# Tuning a nanobody against a TfoX N-terminal domain protein

The target was a TfoX N-terminal domain-containing protein from *Mucilaginibacter*.

Target sequence: MVNEALLNRIREALMDVSPIYEKRMFGGICFMVDDKLCICVNKEEALFRINPDDFEEALEMDGVRPMQQQKRIAKGYVFVHEDALNDKREFDNWINKALEYNKVAKASKKKKA

Starting nanobody, numbered sequentially along the chain: QVQLVESGGGSVQAGGSLRLSCAASGNTDDVDAYGWFRQAPGKEREGVAALFTEVPMTYYADSVKGRFTVSLDNAKNTVYLQMNSLKPEDTALYYCAAALNVRWDKGLSESEYDYWGQGTQVTVSA

The two are predicted to dock like this:
Amino acid sequence: MVNEALLNRIREALMDVSPIYEKRMFGGICFMVDDKLCICVNKEEALFRINPDDFEEALEMDGVRPMQQQKRIAKGYVFVHEDALNDKREFDNWINKALEYNKVAKASKKKKA
Amino acid sequence: QVQLVESGGGSVQAGGSLRLSCAASGNTDDVDAYGWFRQAPGKEREGVAALFTEVPMTYYADSVKGRFTVSLDNAKNTVYLQMNSLKPEDTALYYCAAALNVRWDKGLSESEYDYWGQGTQVTVSA
């Protein structure tokens, strides 16, 4: 199940971003920017791919947790609870962090000719 | 829409190594995760290892941690399972599977996987 309100809010925030498309992933919907994972939305949280150098600082913020399973941590991938995104300034900061990192991020899949 | 063909199974003595391969074809760009599952005689099929295609996350069953490594060669659309320090209890039919949309924390849940190979037998003798 996807948080439709949060999804639409992020769609609006990304309306001028190109190239972009949506893809079903991780039990939710992910925004692929320049063929790279940028932001995903599930039921209660949004996933942001941010600069790994800022990862530890980001984890100190309220409502933020790492993408972690079995003690493995995906550095640079953070889940931010929707309650922490209610404030427009904080929401915009998260959008901008993800978009800035997307400029230098590497795609996980090799693009086929 | 996704076809999976496993190879690399066989017989090996305890302590040995094998590398399984799974060649994926079809709509592989839609694959969210690849998984390796196994079924020993008289047991239910269990998740062994999984890899997500868009994030650097891999998952392992506790029984294989430190001994098995899953990897993906995107250029060849081939998933590997490197199995080291093999034990007789690793004897099983090993399956490759692909999921189009799986929750990031459900990588070892077989019910999340949409496409399956036919399996390759691994036999580990004492």
């Amino acid at each position: 199940m996807v948080n439709e309100a949060l999804l639409n809010r992020i769609r609006e925030a990304l309306m001028d971003v190109s190239p972009i498309y949506e893809k079903r992933m991780f039990g939710g919907i992910c925004f692929m920017v320049d063929d790279k994972l940028c932001i995903c939305v599930n039921k209660e949280e949004a996933l942001f791919r941010i600069n790994p150098d800022d990862f530890e600082e980001a984890l100190e913020m309220d409502g933020v947790r790492p993408m972690q399973q079995q003690k493995r941590i995906a550095k640079g991938y953070v889940f931010v609870h929707e309650d922490a995104l209610n404030d427009k300034r904080e929401f915009d900061n998260w959008i901008n962090k993800a978009l800035e990192y997307n400029k230098v991020a590497k795609a996980s899949k090799k693009k086929k000719a | 829409q996704v076809q999976l063909v496993e190879s690399g199974g066989g017989s090996v003595q305890a302590g040995g190594s094998l590398r399984l391969s799974c060649a994926a074809s079809g709509n592989t760009d839609d694959v969210d995760a690849y998984g390796w599952f196994r079924q020993a005689p008289g047991k239910e099929r269990e998740g062994v290892a999984a890899l997500f295609t868009e994030v650097p996350m891999t998952y392992y069953a506790d029984s294989v941690k430190g001994r098995f490594t899953v990897s993906l060669d995107n250029a060849k659309n081939t998933v590997y399972l490197q199995m080291n320090s093999l034990k007789p209890e690793d004897t099983a039919l090993y399956y490759c599977a692909a999921a189009l949309n799986v929750r990031w924390d459900k990588g070892l849940s077989e019910s999340e996987y949409d496409y399956w190979g036919q399996g390759t037998q691994v036999t580990v003798s004492a």

Every structure and binding outcome here was computed, with no experimental measurements behind it.

## Mutant 1

The starting binder, the first baseline, received p.Val31Ile, p.Met57Ser and p.Val102Pro. Its Val31 had grazed target Lys109, Met57 had rested against the target's Met67–Ala74 loop, and Val102 had shared a backbone hydrogen bond with target Phe26.

In this variant, the binder's predicted hold was weaker, so the baseline stayed. No reliable complex emerged. Proline lacks a backbone NH and serine is small, so both bonding and packing may have suffered.

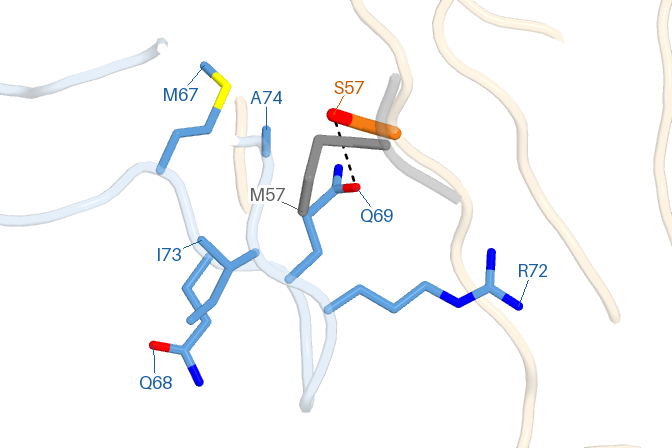
The binder's p.Met57Ser change beside target Met67–Ala74, with the old side chain gray, the new one orange and target residues blue. Throughout, dashed lines are the polar contacts of just the one model drawn; a bond that most other predictions lack is treated as absent in the text.

## Mutant 2

Next came p.Met57Leu, at that same loop contact, and p.Asn101Asp. Binder Asn101 had touched target Arg24 and Met25 and hydrogen-bonded to the backbone of Phe26 and Gly27.

With these in place, predicted binding stayed about level, and neither was kept. Leu57 retained only target Met67 and Ala74, and Asp101 only Arg24 and Gly27. Similar side-chain sizes may have made the thinner contacts tolerable.

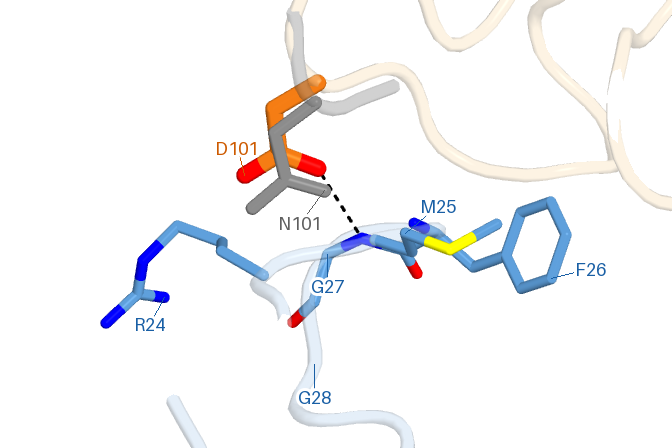
The p.Asn101Asp change beside target Arg24–Gly28.

## Mutant 3

The changes p.Asp32His and p.Val102Tyr replaced two residues bonded to target Phe26's backbone. Asp32 had also leaned on target Met25 and Phe26.

The pair pushed predicted binding downward and was dropped. Tyr102 kept its backbone bond, but His32 left Phe26 and touched target Lys23 and Met25. Binder Thr58 also lost its bond to target Arg72. The missing hydrogen bonds plausibly contributed.

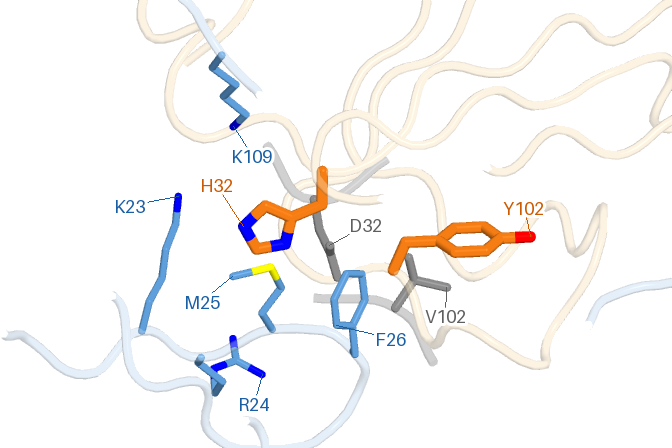
The p.Asp32His and p.Val102Tyr changes with target Lys23–Phe26 and Lys109.

## Mutant 4

This mutant carried p.Thr53Asn and p.Thr58Asn. Thr53 had touched target Lys109, and Thr58 had hydrogen-bonded to target Arg72.

The prediction: binding roughly flat against the baseline, which stayed. Asn53 still met Lys109, while Asn58 only brushed Arg72, suggesting that this hydrogen bond was dispensable.

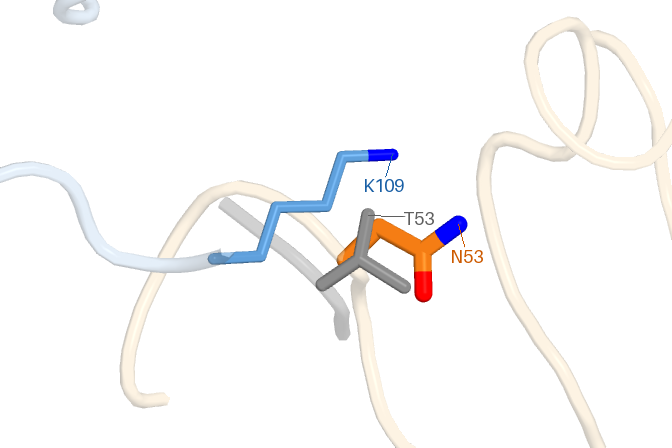
The p.Thr53Asn change beside target Lys109.

## Mutant 5

Here p.Glu54His joined p.Asn101Tyr. Binder Glu54 had formed a salt bridge with target Lys109, touched Met25 and made a backbone hydrogen bond with Ser108. Binder Asn101 had held target Arg24–Gly27.

This variant's modelled hold was weaker, and it was set aside. Its placement was uncertain, but losing a negative charge beside lysine and crowding a glycine-rich loop were both plausible costs.

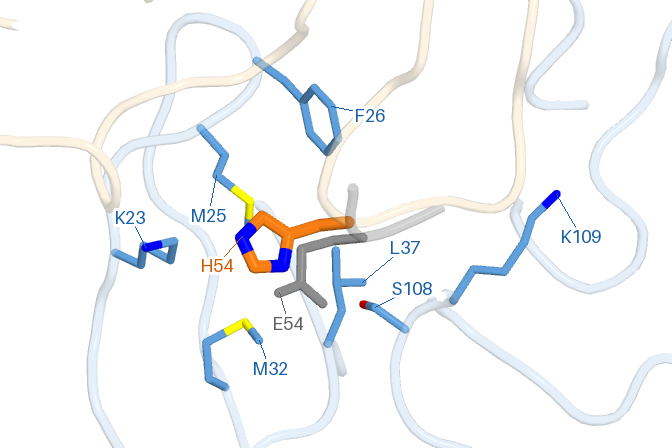
The p.Glu54His change near target Lys23, Met25, Ser108 and Lys109.

## Mutant 6

The salt-bridging glutamate changed again in p.Glu54Trp, alongside p.Val55Phe. Val55 had nestled among target Phe26, Met67 and Tyr77.

With both aromatics in place, predicted binding fell, and the baseline stood. No dependable structure showed why, though the rings may have been too bulky, and tryptophan could not replace the charge.

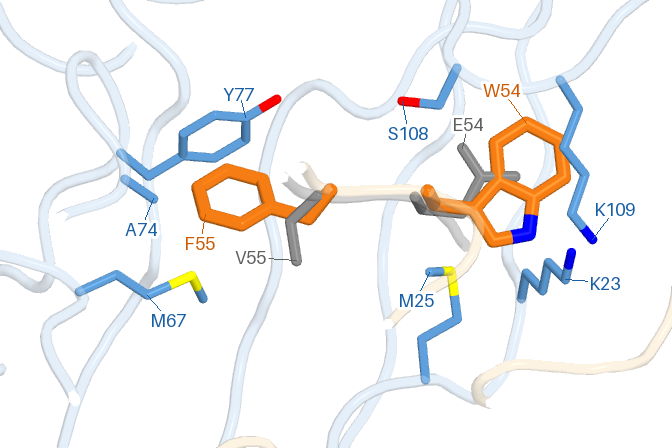
The p.Glu54Trp and p.Val55Phe changes laid onto the earlier design's pose, near target Met25, Met67, Tyr77 and Lys109.

## Mutant 7

Both p.Leu100Tyr and p.Asp105Gly lay in CDR3, the binder's third recognition loop. The old residues had only skimmed target Arg24 and Gln69, respectively.

Together they pushed predicted binding upward and became the baseline. Both positions stayed peripheral, but binder Asn101 and Arg103 now met target Gly27, and binder Trp104 gained a backbone bond with target Phe26. Glycine's flexibility may have let the loop settle closer, although neither change was tested alone.

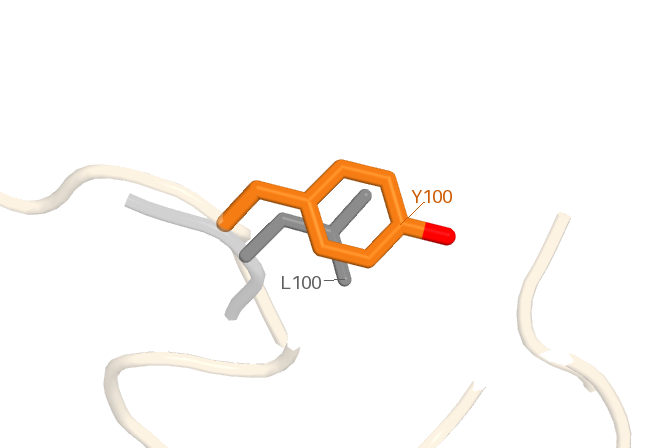
The p.Leu100Tyr change, with no target residue close enough to draw.

## Mutant 8

This mutant combined p.Glu54Leu and p.Tyr100Pro. In the new baseline, Glu54 had formed salt bridges with target Lys23, Lys109 and Lys111, while Tyr100 had hardly reached target Arg24.

The computed result: binding down against the baseline, so neither stayed. Leu54 touched target Lys23, Met25, Met32, Ser108 and Lys109, but packing probably could not replace charge pairing. Pro100 remained peripheral and may have strained CDR3, where Asn101 lost contacts.

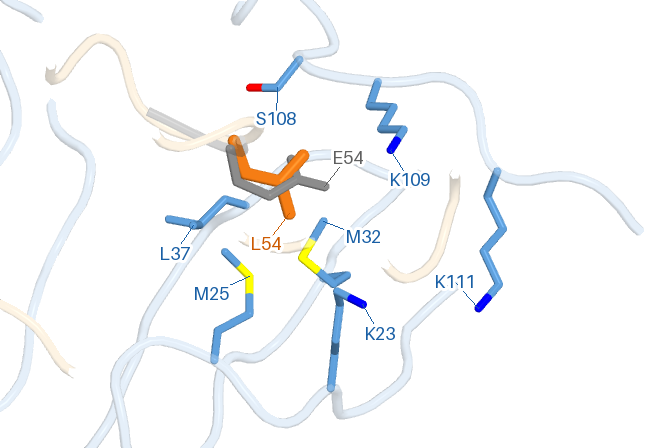
The p.Glu54Leu change among target Lys23, Met25, Met32, Lys109 and Lys111.

## Mutant 9

Next, p.Met57Val accompanied the reversal p.Gly105Asp. Met57 had spanned target Gln68, Gln69, Arg72 and Ala74, and Gly105 had brushed Gln69.

The variant's predicted grip was weaker, leaving the baseline unchanged. Val57 reached only target Met67. Asp105 remained marginal, but binder Arg103 and Trp104 lost their recently gained contacts. Both shorter reach and a less flexible CDR3 could have mattered.

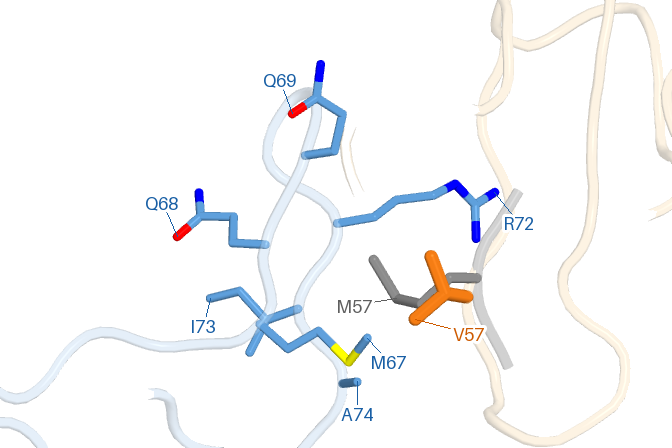
The p.Met57Val change beside target Met67–Ala74.

## Mutant 10

Three changes came together: p.Phe52Tyr, p.Thr58Gln and p.Asp114Asn. Phe52 had rested on target Phe26, Thr58 had bonded to target Arg72, and Asp114 had made no lasting target contact.

With these in place, predicted binding rose, and all three were carried forward. Tyr52 and Gln58 kept the same partners, and Asn114 stayed uninvolved. The contacts did not explain the gain.

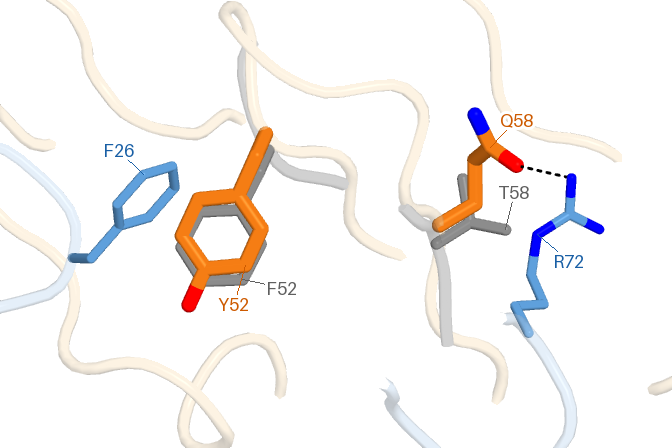
The p.Thr58Gln and p.Phe52Tyr changes with target Phe26 and Arg72.

## Mutant 11

The binder's CDR2 loop received p.Val55Ile, p.Met57Phe and p.Tyr59Leu. Val55 had touched target Phe26, Met67 and Tyr77, Met57 had lain along the target loop around Arg72, and Tyr59 had met target Gln69.

The trio moved predicted binding upward and became the baseline. Ile55 kept its partners, Phe57 lay against target Gln69 and Arg72, and Leu59 added target Gln70. Binder Gln58 switched to a backbone bond with Arg72, and binder Trp104 bonded to target Gln68's backbone. A snugger hydrophobic fit may have helped, with no single change isolated.

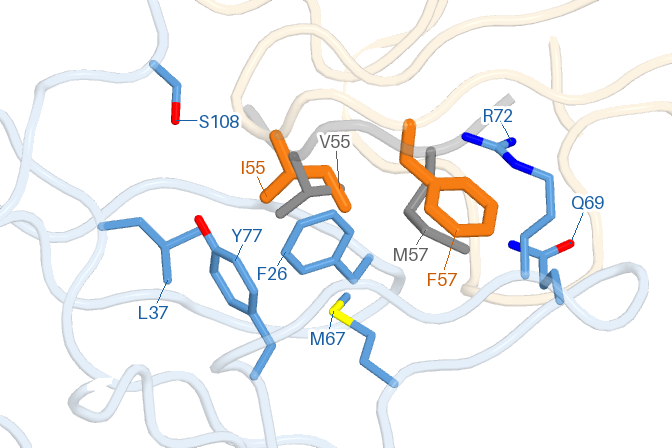
The p.Met57Phe and p.Val55Ile changes near target Phe26, Met67, Gln69, Arg72 and Tyr77.

## Mutant 12

This mutant paired p.Asp29Glu with p.Asn101His. Asp29 had made a backbone bond with target Lys23, and Asn101 had hydrogen-bonded along the target backbone from Met25 to Gly28.

The prediction: binding down against the baseline, and both were discarded. Glu29's backbone bond moved to target Lys109, while His101 touched only target Arg24. Binder Asp32 also released target Met25 and Phe26. Histidine's ring probably could not reproduce the compact amide's bonding pattern.

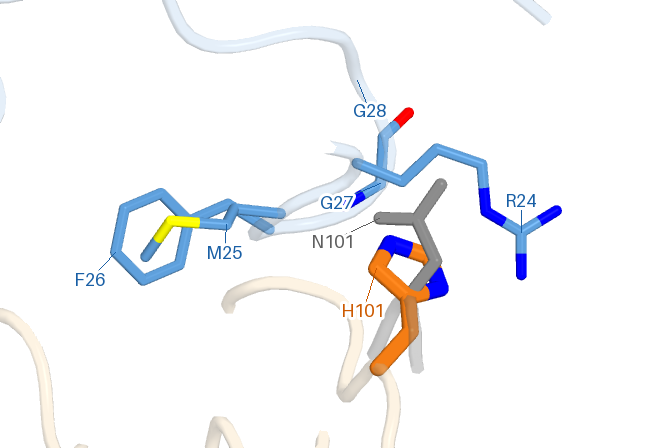
The p.Asn101His change beside target Arg24–Gly28.

## Mutant 13

Here p.Asp29Glu returned with p.Val31Ile and p.Phe57Trp. Asp29 had bonded to target Lys23, Val31 had grazed it, and Phe57 had covered target Gln69 and Arg72.

In this variant, the computed hold was weaker, so the baseline remained. Trp57 added target Ile73, Ala74 and a hydrogen bond to Gln69. However, Glu29 shifted to target Lys112, Ile31 had no stable partner, and binder Ile55 lost target Met67. Those losses may have outweighed the larger ring's gains.

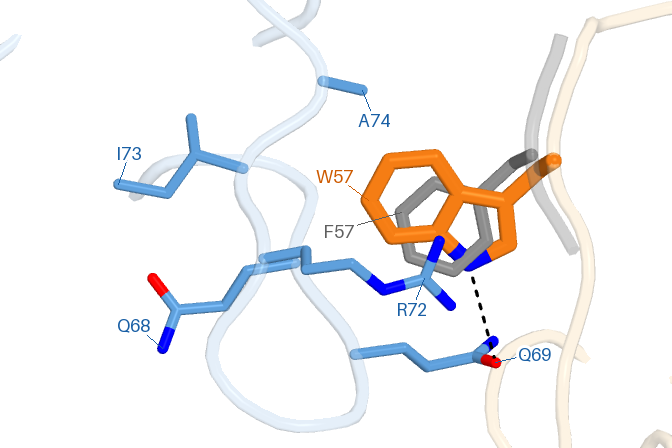
The p.Phe57Trp change near target Gln69, Arg72, Ile73 and Ala74.

## Mutant 14

The next pair was p.Tyr52Leu and p.Gln58Glu. Tyr52 had pressed against target Phe26, and Gln58 had made a backbone bond with target Arg72.

With both in place, expected binding fell, and neither was retained. Glu58 added a salt bridge to Arg72, and Leu52 still touched Phe26. Yet binder Asp32 and Asn101 lost bonds to target Phe26 and Gly28, respectively. An aromatic ring at position 52 may have helped seat that target loop.

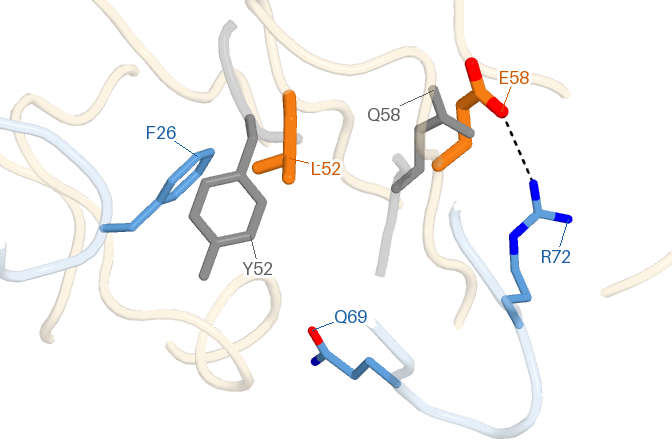
The p.Gln58Glu and p.Tyr52Leu changes with target Phe26, Gln69 and Arg72.

## Mutant 15

This mutant carried p.Asp29Thr, p.Asp32Asn and p.Phe57Pro. Asp29 had engaged target Lys23, Asp32 had held target Met25 and Phe26, and Phe57 had met target Gln69 and Arg72.

The combination pushed predicted binding sharply downward and was dropped. The binder could not be placed reliably. Removing two acids near a lysine-rich surface might have hurt, as might swapping a broad ring for backbone-constraining proline.

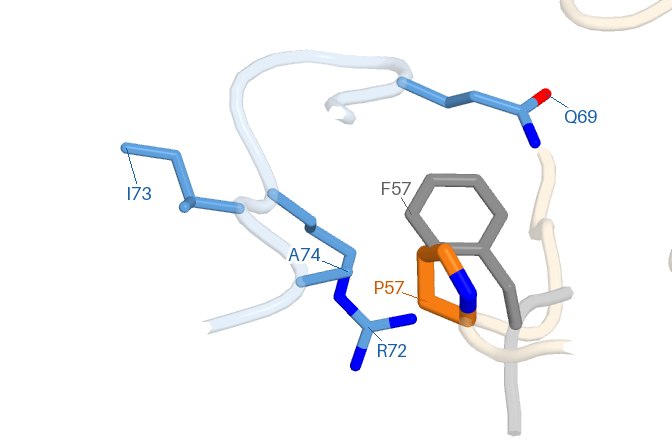
The p.Phe57Pro change near target Gln69, Arg72, Ile73 and Ala74.

## Mutant 16

Next came p.Glu54Phe, p.Phe57Ser and p.Arg103Leu. Glu54 had paired with target Lys23 and Lys109, Phe57 had covered target Gln69 and Arg72, and Arg103 had touched target Gly27.

The modelled result: binding far below the baseline, which stayed. Phe54 touched both lysines without salt bridges, Ser57 offered just a hydrogen bond to Gln69, and Leu103 skimmed target Phe26 and Gly27. Losing charge pairing and ring packing together likely contributed to the large drop.

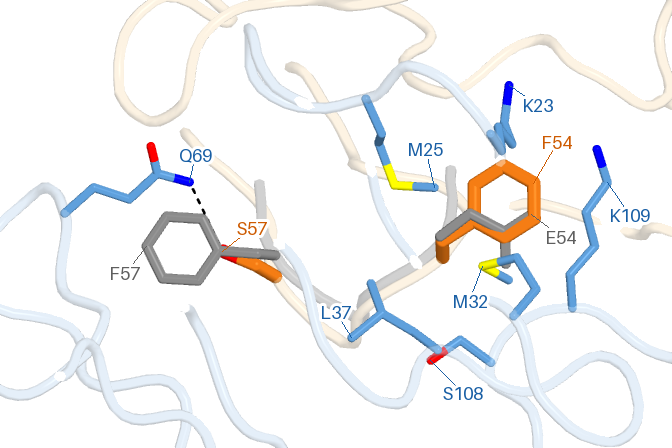
The p.Glu54Phe and p.Phe57Ser changes near target Lys23, Met25, Gln69 and Lys109.

## Mutant 17

The changes p.Ile55Val and p.Leu59Val each removed one carbon. Ile55 had contacted target Phe26, Met67 and Tyr77, and Leu59 had contacted target Gln69 and Gln70.

This variant's predicted hold was weaker, and it was not kept. Val59 retained its partners, but Val55 lost Met67, and binder Asn101 lost its bond to target Gly28. Valine had reached Met67 in earlier baselines, so the value of extra length probably depended on its neighbours.

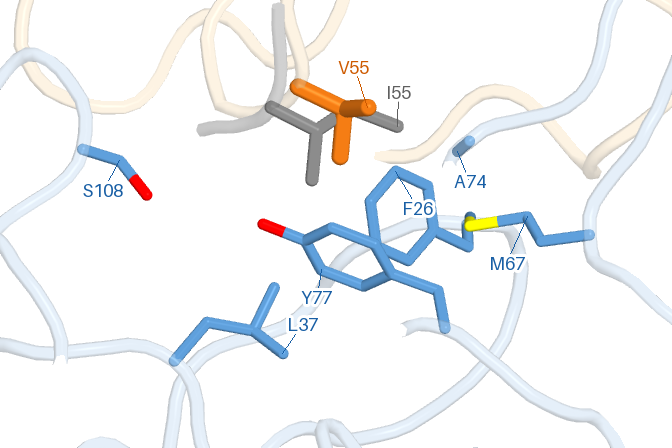
The p.Ile55Val change among target Phe26, Leu37, Met67 and Tyr77.

## Mutant 18

The reversal p.Tyr100Leu came with p.Arg103Lys. Tyr100 had brushed target Arg24, and Arg103 had rested on target Gly27.

With these in place, predicted binding rose, giving a new baseline. Both new residues made only glancing contact. Elsewhere, binder Tyr52 bonded to target Gln69 and binder Phe57 reached target Ala74, while binder Trp104 lost its backbone bond with target Phe26. A small shift favouring CDR2 was possible, but the local contacts offered no explanation.

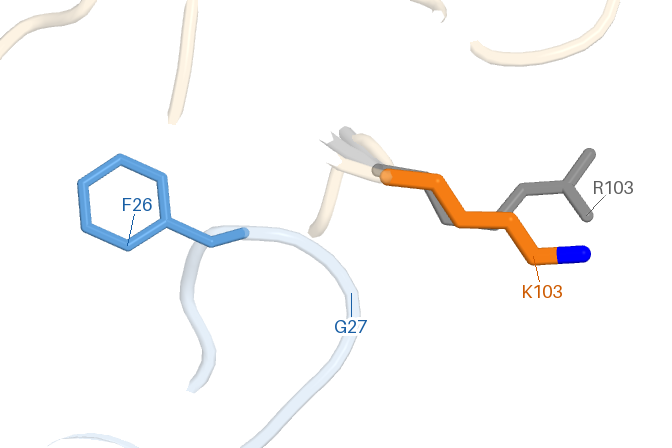
The p.Arg103Lys change beside target Phe26 and Gly27.

## Mutant 19

This mutant combined p.Leu59Asn and p.Asn101Trp. Leu59 had touched target Gln69 and Gln70, and Asn101 had bonded along target Met25–Gly28.

The pair drove predicted binding steeply downward, and the baseline held. No trustworthy arrangement emerged. Tryptophan was probably too large for the asparagine's site, and the polar residue at position 59 may have added to the loss.

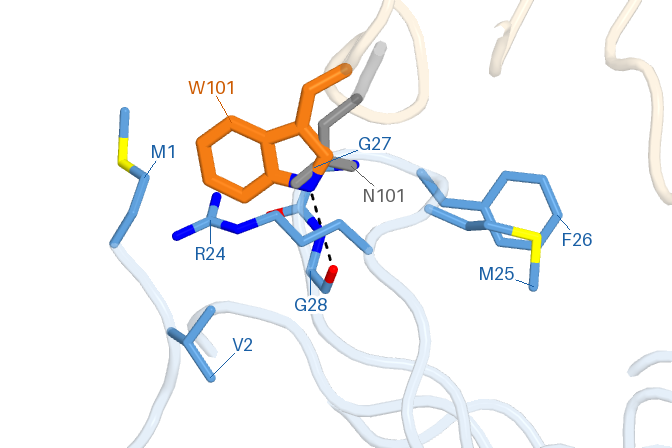
The p.Asn101Trp change near target Met1, Val2 and Arg24–Gly28.

## What this target wants from a binder

Mutant 18 was the best design, with far better predicted binding than the start and a confidently modelled interface. It carried p.Phe52Tyr, p.Val55Ile, p.Met57Phe, p.Thr58Gln, p.Tyr59Leu, p.Arg103Lys, p.Asp105Gly and p.Asp114Asn.

Final sequence: QVQLVESGGGSVQAGGSLRLSCAASGNTDDVDAYGWFRQAPGKEREGVAALYTEIPFQLYADSVKGRFTVSLDNAKNTVYLQMNSLKPEDTALYYCAAALNVKWGKGLSESEYNYWGQGTQVTVSA

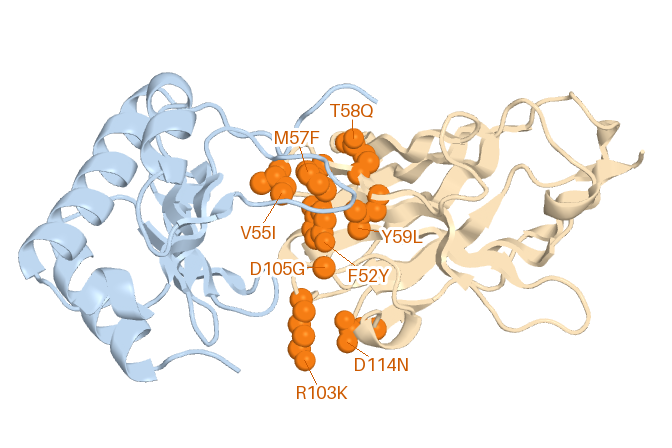
The whole final complex, with the target pale blue, the binder pale orange and side chains that differ from the start as orange spheres.

Changes always came in groups, so preferences at individual positions remained inferences.

Around the target's Met25–Gly28 loop, the predictions favoured compact polar side chains that could bond to backbone, namely binder Asn101 and Asp32. They also favoured aromatic company for target Phe26, supplied by binder Tyr52 and the never-varied Trp104. Facing target Lys23 and Lys109, they favoured a negative charge: every mutant that replaced binder Glu54 fared worse.

Toward the target's Met67–Ala74 loop, the predictions favoured well-fitted hydrophobic residues in binder Ile55, Phe57 and Leu59, with flexible Gly105 nearby.

They disfavoured combinations that put rings at binder position 101, removed the acids at 32 or 54, placed small residues at 57 or introduced proline into the binding loops. An added salt bridge or a larger ring did not improve predicted binding when established contacts were lost along the way.